# N-acetyltransferase and a Two-Helix Grip

The target is an N-acetyltransferase from Bacilli.

Target sequence: MEFKFVELGGDAFAFRYDENGKMLAEITWTILGDVMVMDHTYVSPDLRGQGVAKKILDRAADYAREQDLKMEPVCSYVVTAFERYKEYEDVKV

Starting binder sequence: DEELREELEQILQDLKRAARAHMERAKRRGASERDYEQIAELFRRILRRNVKRIAREHGLSEEEAERIIDILFEKILEEMEEVLRQ

Computed backbone of the complex, before any changes:
Amino acid sequence: MEFKFVELGGDAFAFRYDENGKMLAEITWTILGDVMVMDHTYVSPDLRGQGVAKKILDRAADYAREQDLKMEPVCSYVVTAFERYKEYEDVKV
Amino acid sequence: DEELREELEQILQDLKRAARAHMERAKRRGASERDYEQIAELFRRILRRNVKRIAREHGLSEEEAERIIDILFEKILEEMEEVLRQ
Repeated sequence: MEFKFVELGGDAFAFRYDENGKMLAEITWTILGDVMVMDHTYVSPDLRGQGVAKKILDRAADYAREQDLKMEPVCSYVVTAFERYKEYEDVKV
Repeated sequence: DEELREELEQILQDLKRAARAHMERAKRRGASERDYEQIAELFRRILRRNVKRIAREHGLSEEEAERIIDILFEKILEEMEEVLRQ
């Protein structure tokens, strides 16, 4: 599953997954200095049960590591994931 | 409608929590008034993007969306001002 990097305009960005011309998943953030403010996560019901929300968050975390950025959990999925999984400790604000 | 209200309340609570955290960190490092204004502007942009998406999903007009943005941003700003008063 490949997530495409998308510029949303201004200081906002996303990773998206499209299938057959339909956007089925995305995670979005806005940059504040060296922080990615993670404000929205969407996964289509069509992808239910495949762990896509975790996969797309993992892609955003790898991007943060690559760019020396930190991640601020705002949307409820990312808040919950950062509490549940220890592997994000290196990218937490 | 109930779904609309729930989505707006969720984004409001998420943004209030994040805005407070950013303000607290900025205050601890002795940030300037310009820095606080930049944080407020950031959260207004995030709020606008999310409310416009929600408004589109529920068939609201641009004018209705802008009113919602103004109302919700006042609540976020109040949260941020409380940090500065502590």

Nothing here was measured in a laboratory: the structures are computed models, and every statement about binding is a prediction.

## Both helices against the target's strands

The first mutant carried four mutations in the binder: arginine 25 to glutamate, leucine 42 to alanine, isoleucine 46 to arginine and arginine 53 to glutamine. Together they were predicted to weaken binding, so the starting design remained the running best. There, Arg25 on helix 1 formed a salt bridge with the target's Glu72. On helix 2, Leu42 packed against target Thr30 and Leu32, Ile46 against Thr30, Val37 and Asp39, and Arg53 packed on and hydrogen-bonded to His40. The mutant's model gave no reliable placement, so its new contacts can't be read. One likely contributor is charge, since Glu25 would have faced Glu72, negative against negative.

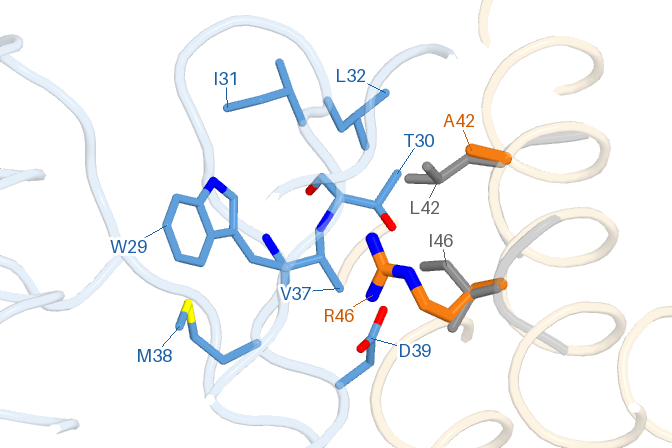
Isoleucine 46 to arginine and leucine 42 to alanine, laid onto the earlier design's pose near target Thr30, Leu32, Val37 and Asp39, with the old side chains gray, the new ones orange and the target's residues blue. Throughout, dashed lines are the polar contacts of just the one model drawn; some don't hold up in repeat predictions, and the text doesn't count them.

The second mutant combined leucine 15 to methionine with leucine 42 to tyrosine. It was expected to hurt binding, and the running best was unchanged. Leu15, on helix 1, had only grazed target Val74, whereas Leu42 had a real packing role on Thr30 and Leu32. Once more the modelled complex was too uncertain to show what replaced those contacts. Tyrosine is larger than leucine and carries a polar hydroxyl, which may have fitted poorly beside Leu32, though the pair was never separated.

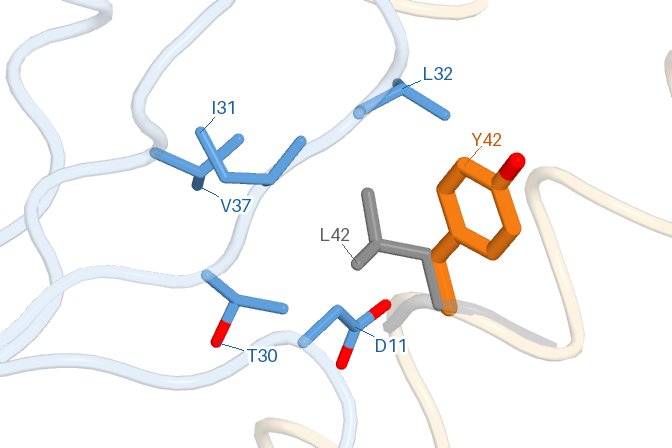
Leucine 42 to tyrosine, laid onto the earlier design's pose, with target Thr30, Ile31, Leu32 and Val37 nearby.

Next came isoleucine 46 to alanine with arginine 53 to alanine. The pair was predicted to destabilize the complex, and neither mutation was kept. Ile46 had covered Thr30, Val37 and Asp39 on the target, and Arg53 had held His40. Alanine is too short to replace much of either, which probably explains the loss, but the model offered no trustworthy view of the new interface and no way to divide the blame.

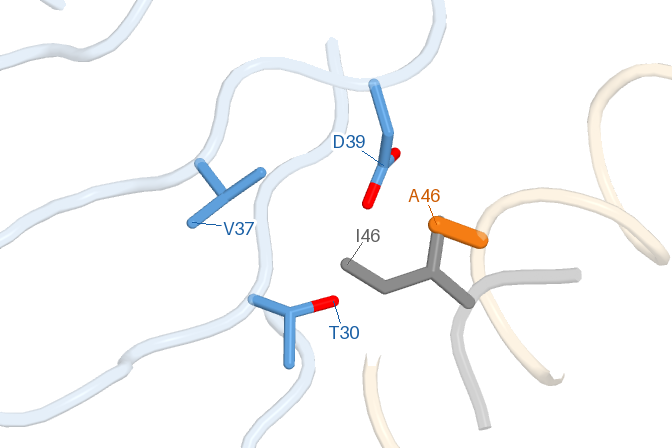
Isoleucine 46 to alanine beside target Thr30, Val37 and Asp39.

The fourth mutant changed leucine 42 to aspartate and arginine 53 to serine. Binding was predicted to weaken, leaving the running best in place. The first mutation put a negative charge where a greasy side chain had packed on Thr30 and Leu32; the second removed the long side chain that had reached His40. A charged group beside Leu32 is a plausible problem, but the pose was unsettled and the two effects remain tangled.

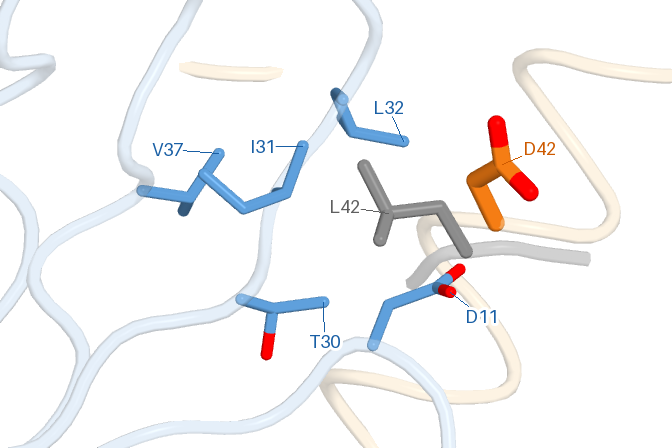
Leucine 42 to aspartate, with target Asp11, Thr30, Leu32 and Val37 drawn.

In the fifth mutant, arginine 25 to histidine was joined by arginine 53 to serine. It too was expected to hurt, and the running best stood. Arg25 had paired with Glu72 at one end of the contact area, and Arg53 had bonded to His40 at another. Histidine is shorter than arginine and often uncharged, so a weaker hold on Glu72 is a reasonable inference. The model was not firm enough to confirm it.

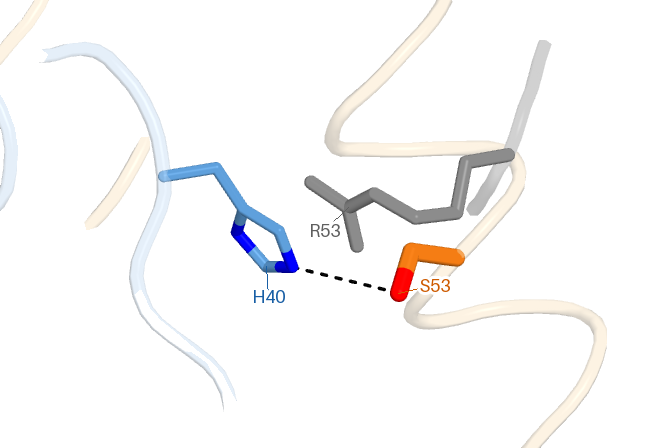
Arginine 53 to serine beside target His40.

The sixth mutant held glutamine 10 to asparagine, leucine 15 to glutamine, arginine 25 to histidine and leucine 42 to alanine. This set was predicted to weaken binding, and none of it was carried forward. Gln10 and Leu15 had made only passing contact with target Ser76 and Val74. Arg25 and Leu42 had done more, through the Glu72 salt bridge and the packing on Thr30 and Leu32. Losing those two larger contributions may account for the result, but no clear new pose emerged to test the idea.

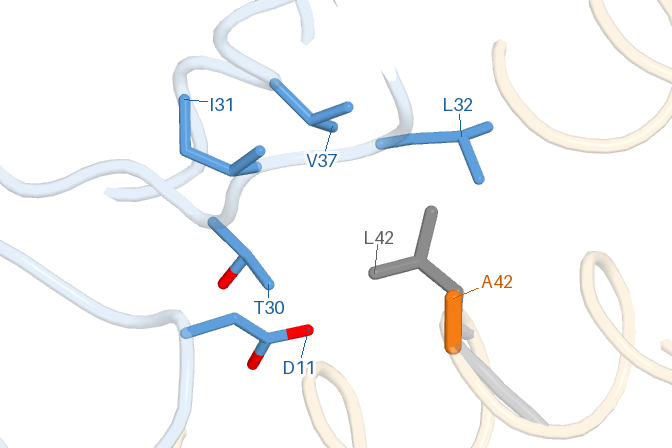
Leucine 42 to alanine, laid onto the earlier design's pose near target Thr30, Ile31, Leu32 and Val37.

The seventh mutant had a single mutation, arginine 49 to lysine. It was predicted to destabilize the complex, so arginine stayed. In the running best, Arg49 sat on helix 2, packed on target Ala12, hydrogen-bonded to Thr30 and formed a salt bridge with Asp39. Lysine keeps the positive charge but has fewer hydrogen-bonding groups, so it may not have managed all three jobs. The contacts that replaced them could not be resolved, but here the outcome belongs to one mutation.

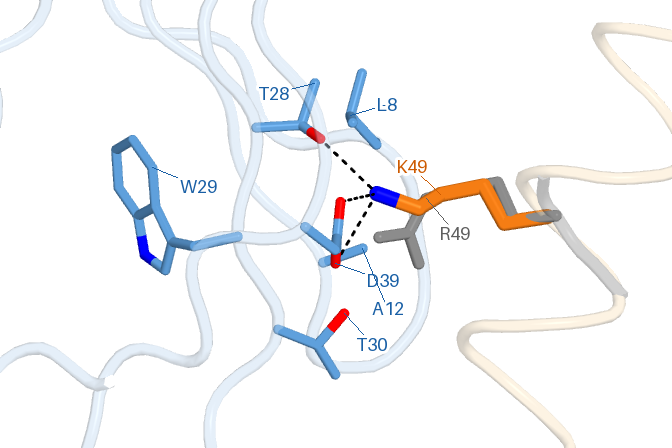
Arginine 49 to lysine, with target Ala12, Thr28, Thr30 and Asp39 among the residues drawn.

## The middle of helix 2

The eighth mutant changed leucine 42 to valine, alone. It was predicted to strengthen binding by a large margin and became the running best. Val42 kept the packing on target Leu32 but gave up the contact with Thr30. Elsewhere, binder His22 now packed on Val35 and hydrogen-bonded to Glu72, while binder Ile39 packed on Leu32. Perhaps the smaller, still greasy valine let its neighbors settle closer.

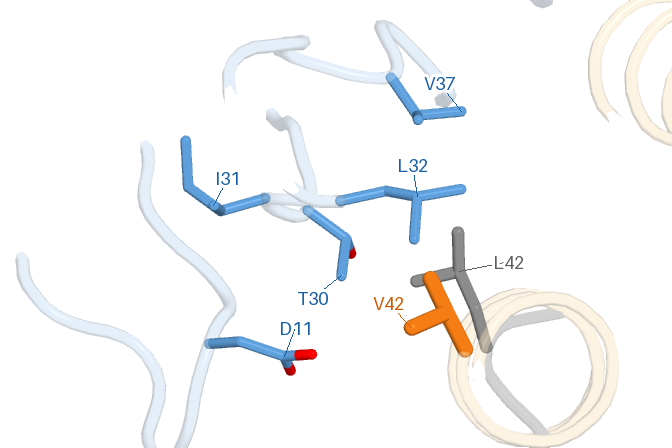
Leucine 42 to valine, with target Thr30, Ile31, Leu32 and Val37 drawn.

With Val42 in place, the ninth mutant paired isoleucine 46 to valine with arginine 53 to alanine. It was predicted to weaken binding greatly, and the running best did not move. Ile46 still lay over Thr30, Val37 and Asp39, and Arg53 still packed on and bonded to His40. Valine is only slightly smaller than isoleucine, while alanine cannot hydrogen-bond through its side chain, so losing the His40 contact may have mattered. The uncertain model leaves the split between the two open.

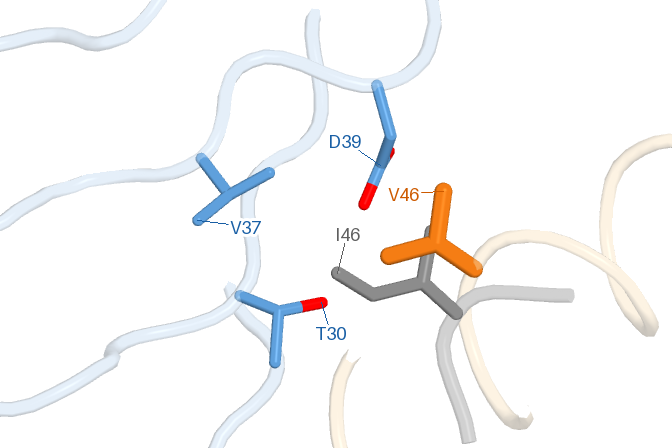
Isoleucine 46 to valine beside target Thr30, Val37 and Asp39.

The tenth mutant tested asparagine 50 to tyrosine. This lone mutation was expected to hurt badly, and it was dropped. In the running best, Asn50 made a hydrogen bond to target Asp39. Tyrosine is far bulkier, and crowding is the likeliest explanation, although the model did not commit to a placement that would show it.

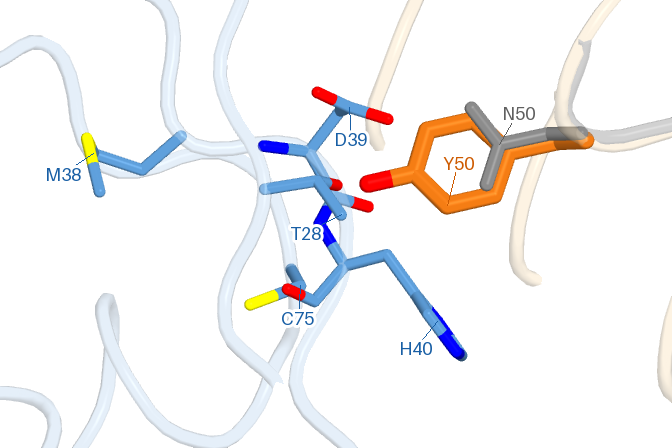
Asparagine 50 to tyrosine, laid onto the earlier design's pose near target Met38, Asp39 and His40.

Asparagine 50 to glutamine, the eleventh mutant, was a gentler change at the same place. It was still predicted to weaken binding, and asparagine was retained. This time the interface could be read: glutamine's side chain hydrogen-bonded to the backbone of Asp39, replacing asparagine's bond to that residue. Glutamine has the same amide group on a longer arm, so the extra length may have cost it the better arrangement.

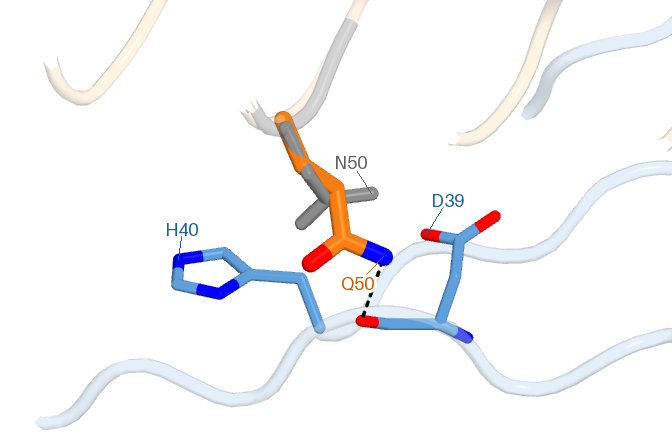
Asparagine 50 to glutamine beside target Asp39 and His40.

## Helix 1 around position 22

The twelfth mutant combined aspartate 1 to serine with histidine 22 to tryptophan. It was predicted to strengthen binding, and both mutations entered the running best. Residue 1 had no steady contact with the target before or after. His22 had packed on Leu32, Val35 and Glu72 and hydrogen-bonded to Glu72; Trp22 kept that bond and packed on Leu32, Val35 and Val37. A broad aromatic surface against three greasy residues is a sensible explanation, though the pair was not tested separately.

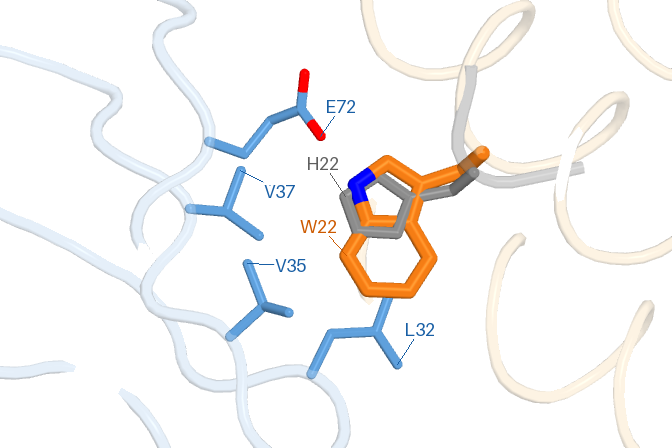
Histidine 22 to tryptophan, with target Leu32, Val35, Val37 and Glu72 drawn.

Next, phenylalanine 43 to tyrosine was tried by itself. It was expected to hurt, and phenylalanine remained in the running best. Phe43, on helix 2, had merely brushed target Leu32, and Tyr43 merely brushed Val37, Glu72 and Val74. Contacts this faint do not explain the prediction.

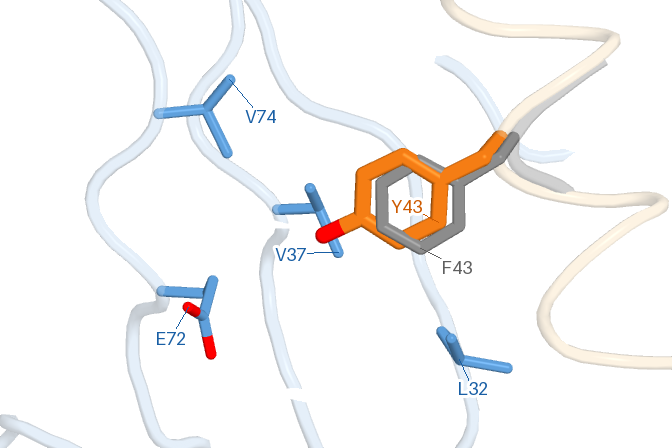
Phenylalanine 43 to tyrosine, with target Leu32, Val37, Glu72 and Val74 drawn.

The fourteenth mutant joined glutamine 13 to glutamate with tryptophan 22 to arginine. The complex was predicted to be destabilized, and the running best held. Residue 13 had no steady target contact in either form. Arg22 packed only on Leu32, without tryptophan's reach to Val35 and Val37 or its hydrogen bond to Glu72, and that shrinkage is the likelier cause.

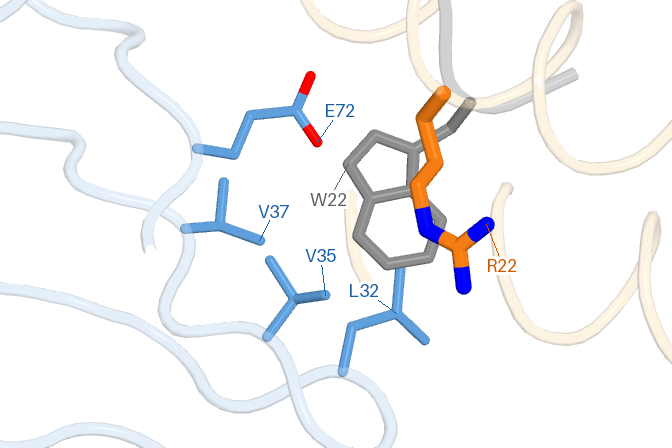
Tryptophan 22 to arginine, from the mutant that also changed residue 13, near target Leu32, Val35, Val37 and Glu72.

The fifteenth mutant isolated tryptophan 22 to arginine. Binding was again predicted to weaken, and tryptophan stayed. The contacts told the same story, with packing on Leu32 surviving and the rest gone. In this setting, then, the cost could be assigned to position 22 itself, probably through lost aromatic surface.

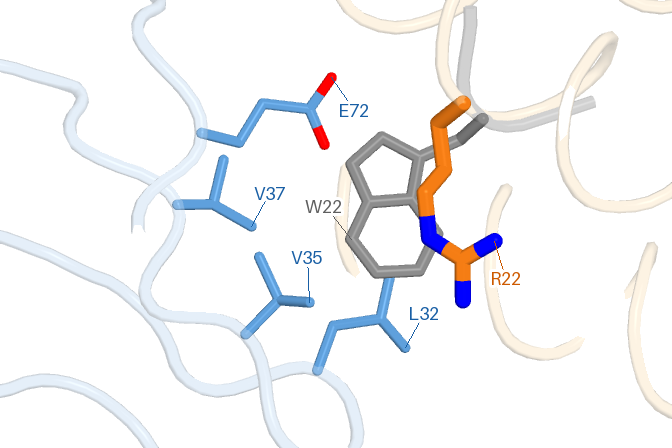
Tryptophan 22 to arginine as a single mutation, with target Leu32, Val35, Val37 and Glu72 drawn.

The sixteenth mutant changed arginine 17 to histidine, tryptophan 22 to tyrosine, arginine 49 to histidine and arginine 53 to threonine. It was predicted to weaken binding greatly, and all four were discarded. Arg17's side chain had hydrogen-bonded to the backbone of target Val74, Trp22 had covered the greasy strands, Arg49 had bonded to Thr30 and paired with Asp39, and Arg53 had held His40. Replacing three arginines with shorter, less reliably charged side chains probably loosened several anchors at once, but the model was too unsure to say which mattered most.

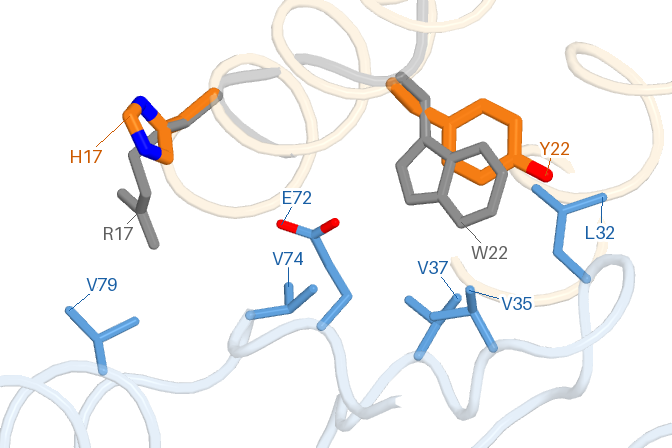
Tryptophan 22 to tyrosine and arginine 17 to histidine, laid onto the earlier design's pose near target Leu32, Val35, Val37, Glu72 and Val74.

The seventeenth mutant brought together alanine 18 to glycine, tryptophan 22 to arginine, glutamine 38 to glutamate and phenylalanine 43 to tyrosine. The combination was predicted to strengthen binding and became the running best. Gly18 lost alanine's packing on Val74, and Arg22 again kept only Leu32. On the other side of the ledger, Glu38 packed on Leu32, Tyr43 packed on Val37, and the unchanged Asp14 now packed on Cys75. Since arginine 22 and tyrosine 43 had each been unfavorable alone, the gain seems to depend on the combination; the contacts do not show which member drove it.

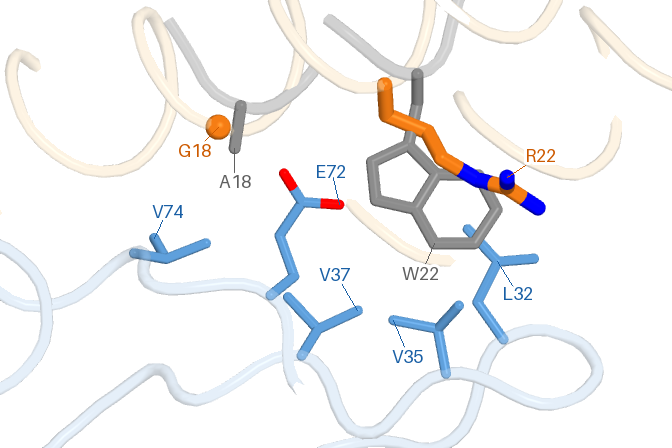
Tryptophan 22 to arginine and alanine 18 to glycine, with target Leu32, Val35, Val37, Glu72 and Val74 drawn.

## From Ala12 to Asp39, and across to Cys75

Arginine 49 to tryptophan came next, as a single mutation. It was predicted to weaken binding greatly, and arginine was kept. Trp49 packed on target Leu8, Gly9 and Ala12, but the hydrogen bond to Thr30 and the salt bridge with Asp39 vanished. More greasy contact apparently could not repay the loss of a positive charge beside Asp39.

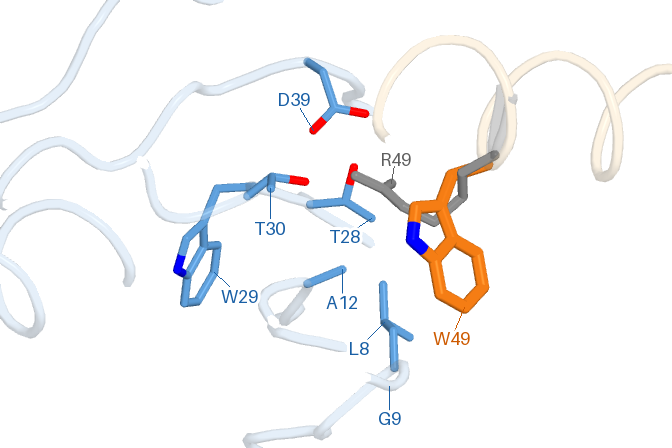
Arginine 49 to tryptophan, with target Leu8, Gly9, Ala12, Thr30 and Asp39 among the residues drawn.

The nineteenth mutant contained glutamine 10 to leucine, aspartate 14 to valine, arginine 22 to glutamine and isoleucine 46 to methionine. It was expected to hurt severely, so the running best was left as it was. Leu10 lost a faint touch on Ser76, Val14 kept Val74 but not Cys75, and Gln22 only skimmed the surface where Arg22 had packed on Leu32. Met46 held the same three partners as isoleucine. Val42 gained packing on Thr30, while Arg49 lost its packing on Ala12. These modest shifts do not fully explain so large a predicted drop.

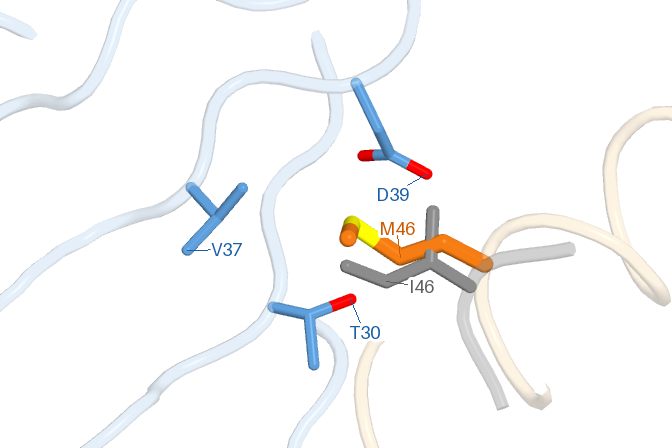
Isoleucine 46 to methionine beside target Thr30, Val37 and Asp39.

The best design overall was the seventeenth mutant, predicted to bind far more strongly than the start. It differed by serine 1, glycine 18, arginine 22, glutamate 38, valine 42 and tyrosine 43.

Final binder sequence: SEELREELEQILQDLKRGARARMERAKRRGASERDYEEIAEVYRRILRRNVKRIAREHGLSEEEAERIIDILFEKILEEMEEVLRQ

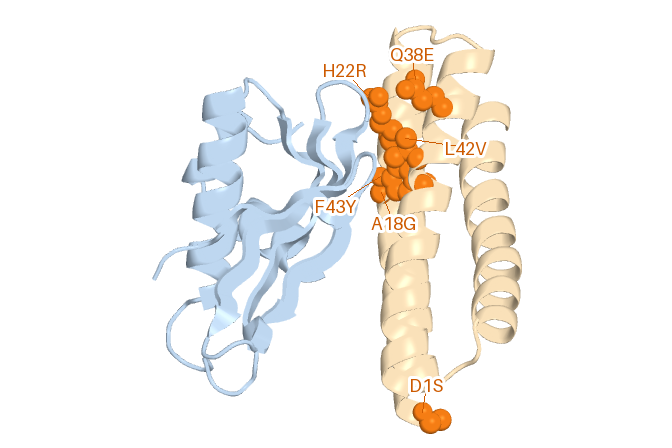
The whole final complex, with the target pale blue, the binder pale orange and the side chains that differ from the start shown as orange spheres.

## What this target wants from a binder

The predictions favor a helix 2 that mixes greasy packing with well-placed polar anchors. The clearest case is position 49, where arginine served target Ala12, Thr30 and Asp39 together. Lysine and tryptophan each fell short alone, so neither charge nor bulk by itself appears sufficient. Position 50 favored asparagine, compact enough to bond to Asp39; glutamine was worse and tyrosine much worse.

At position 42, valine was clearly preferred to leucine against Leu32. Alanine, aspartate and tyrosine also fared poorly there, but always with other mutations. Position 46 seems to want isoleucine over Thr30, Val37 and Asp39, and position 53 arginine against His40. Every alternative at those two sites sat in a losing combination, so that advice is softer.

On helix 1, the predictions favor keeping Arg25 opposite Glu72 and Arg17 at the backbone of Val74, again on evidence from combined mutations. An acidic side chain facing Glu72 is a sensible thing to avoid. Arg45, which formed a salt bridge with Asp11, was never varied; it is worth keeping but untested.

Positions 22 and 43 call for care. Tryptophan beat arginine at 22 when tested alone, and phenylalanine beat tyrosine at 43, yet the final design carries arginine and tyrosine alongside glycine 18 and glutamate 38. Restoring tryptophan 22 in that final setting remains an open test. The broader lesson is to protect the polar anchors around Thr30, Asp39, His40 and Glu72, keep modest greasy side chains over Leu32 and Val37, and recheck single-mutation preferences whenever their neighbors change.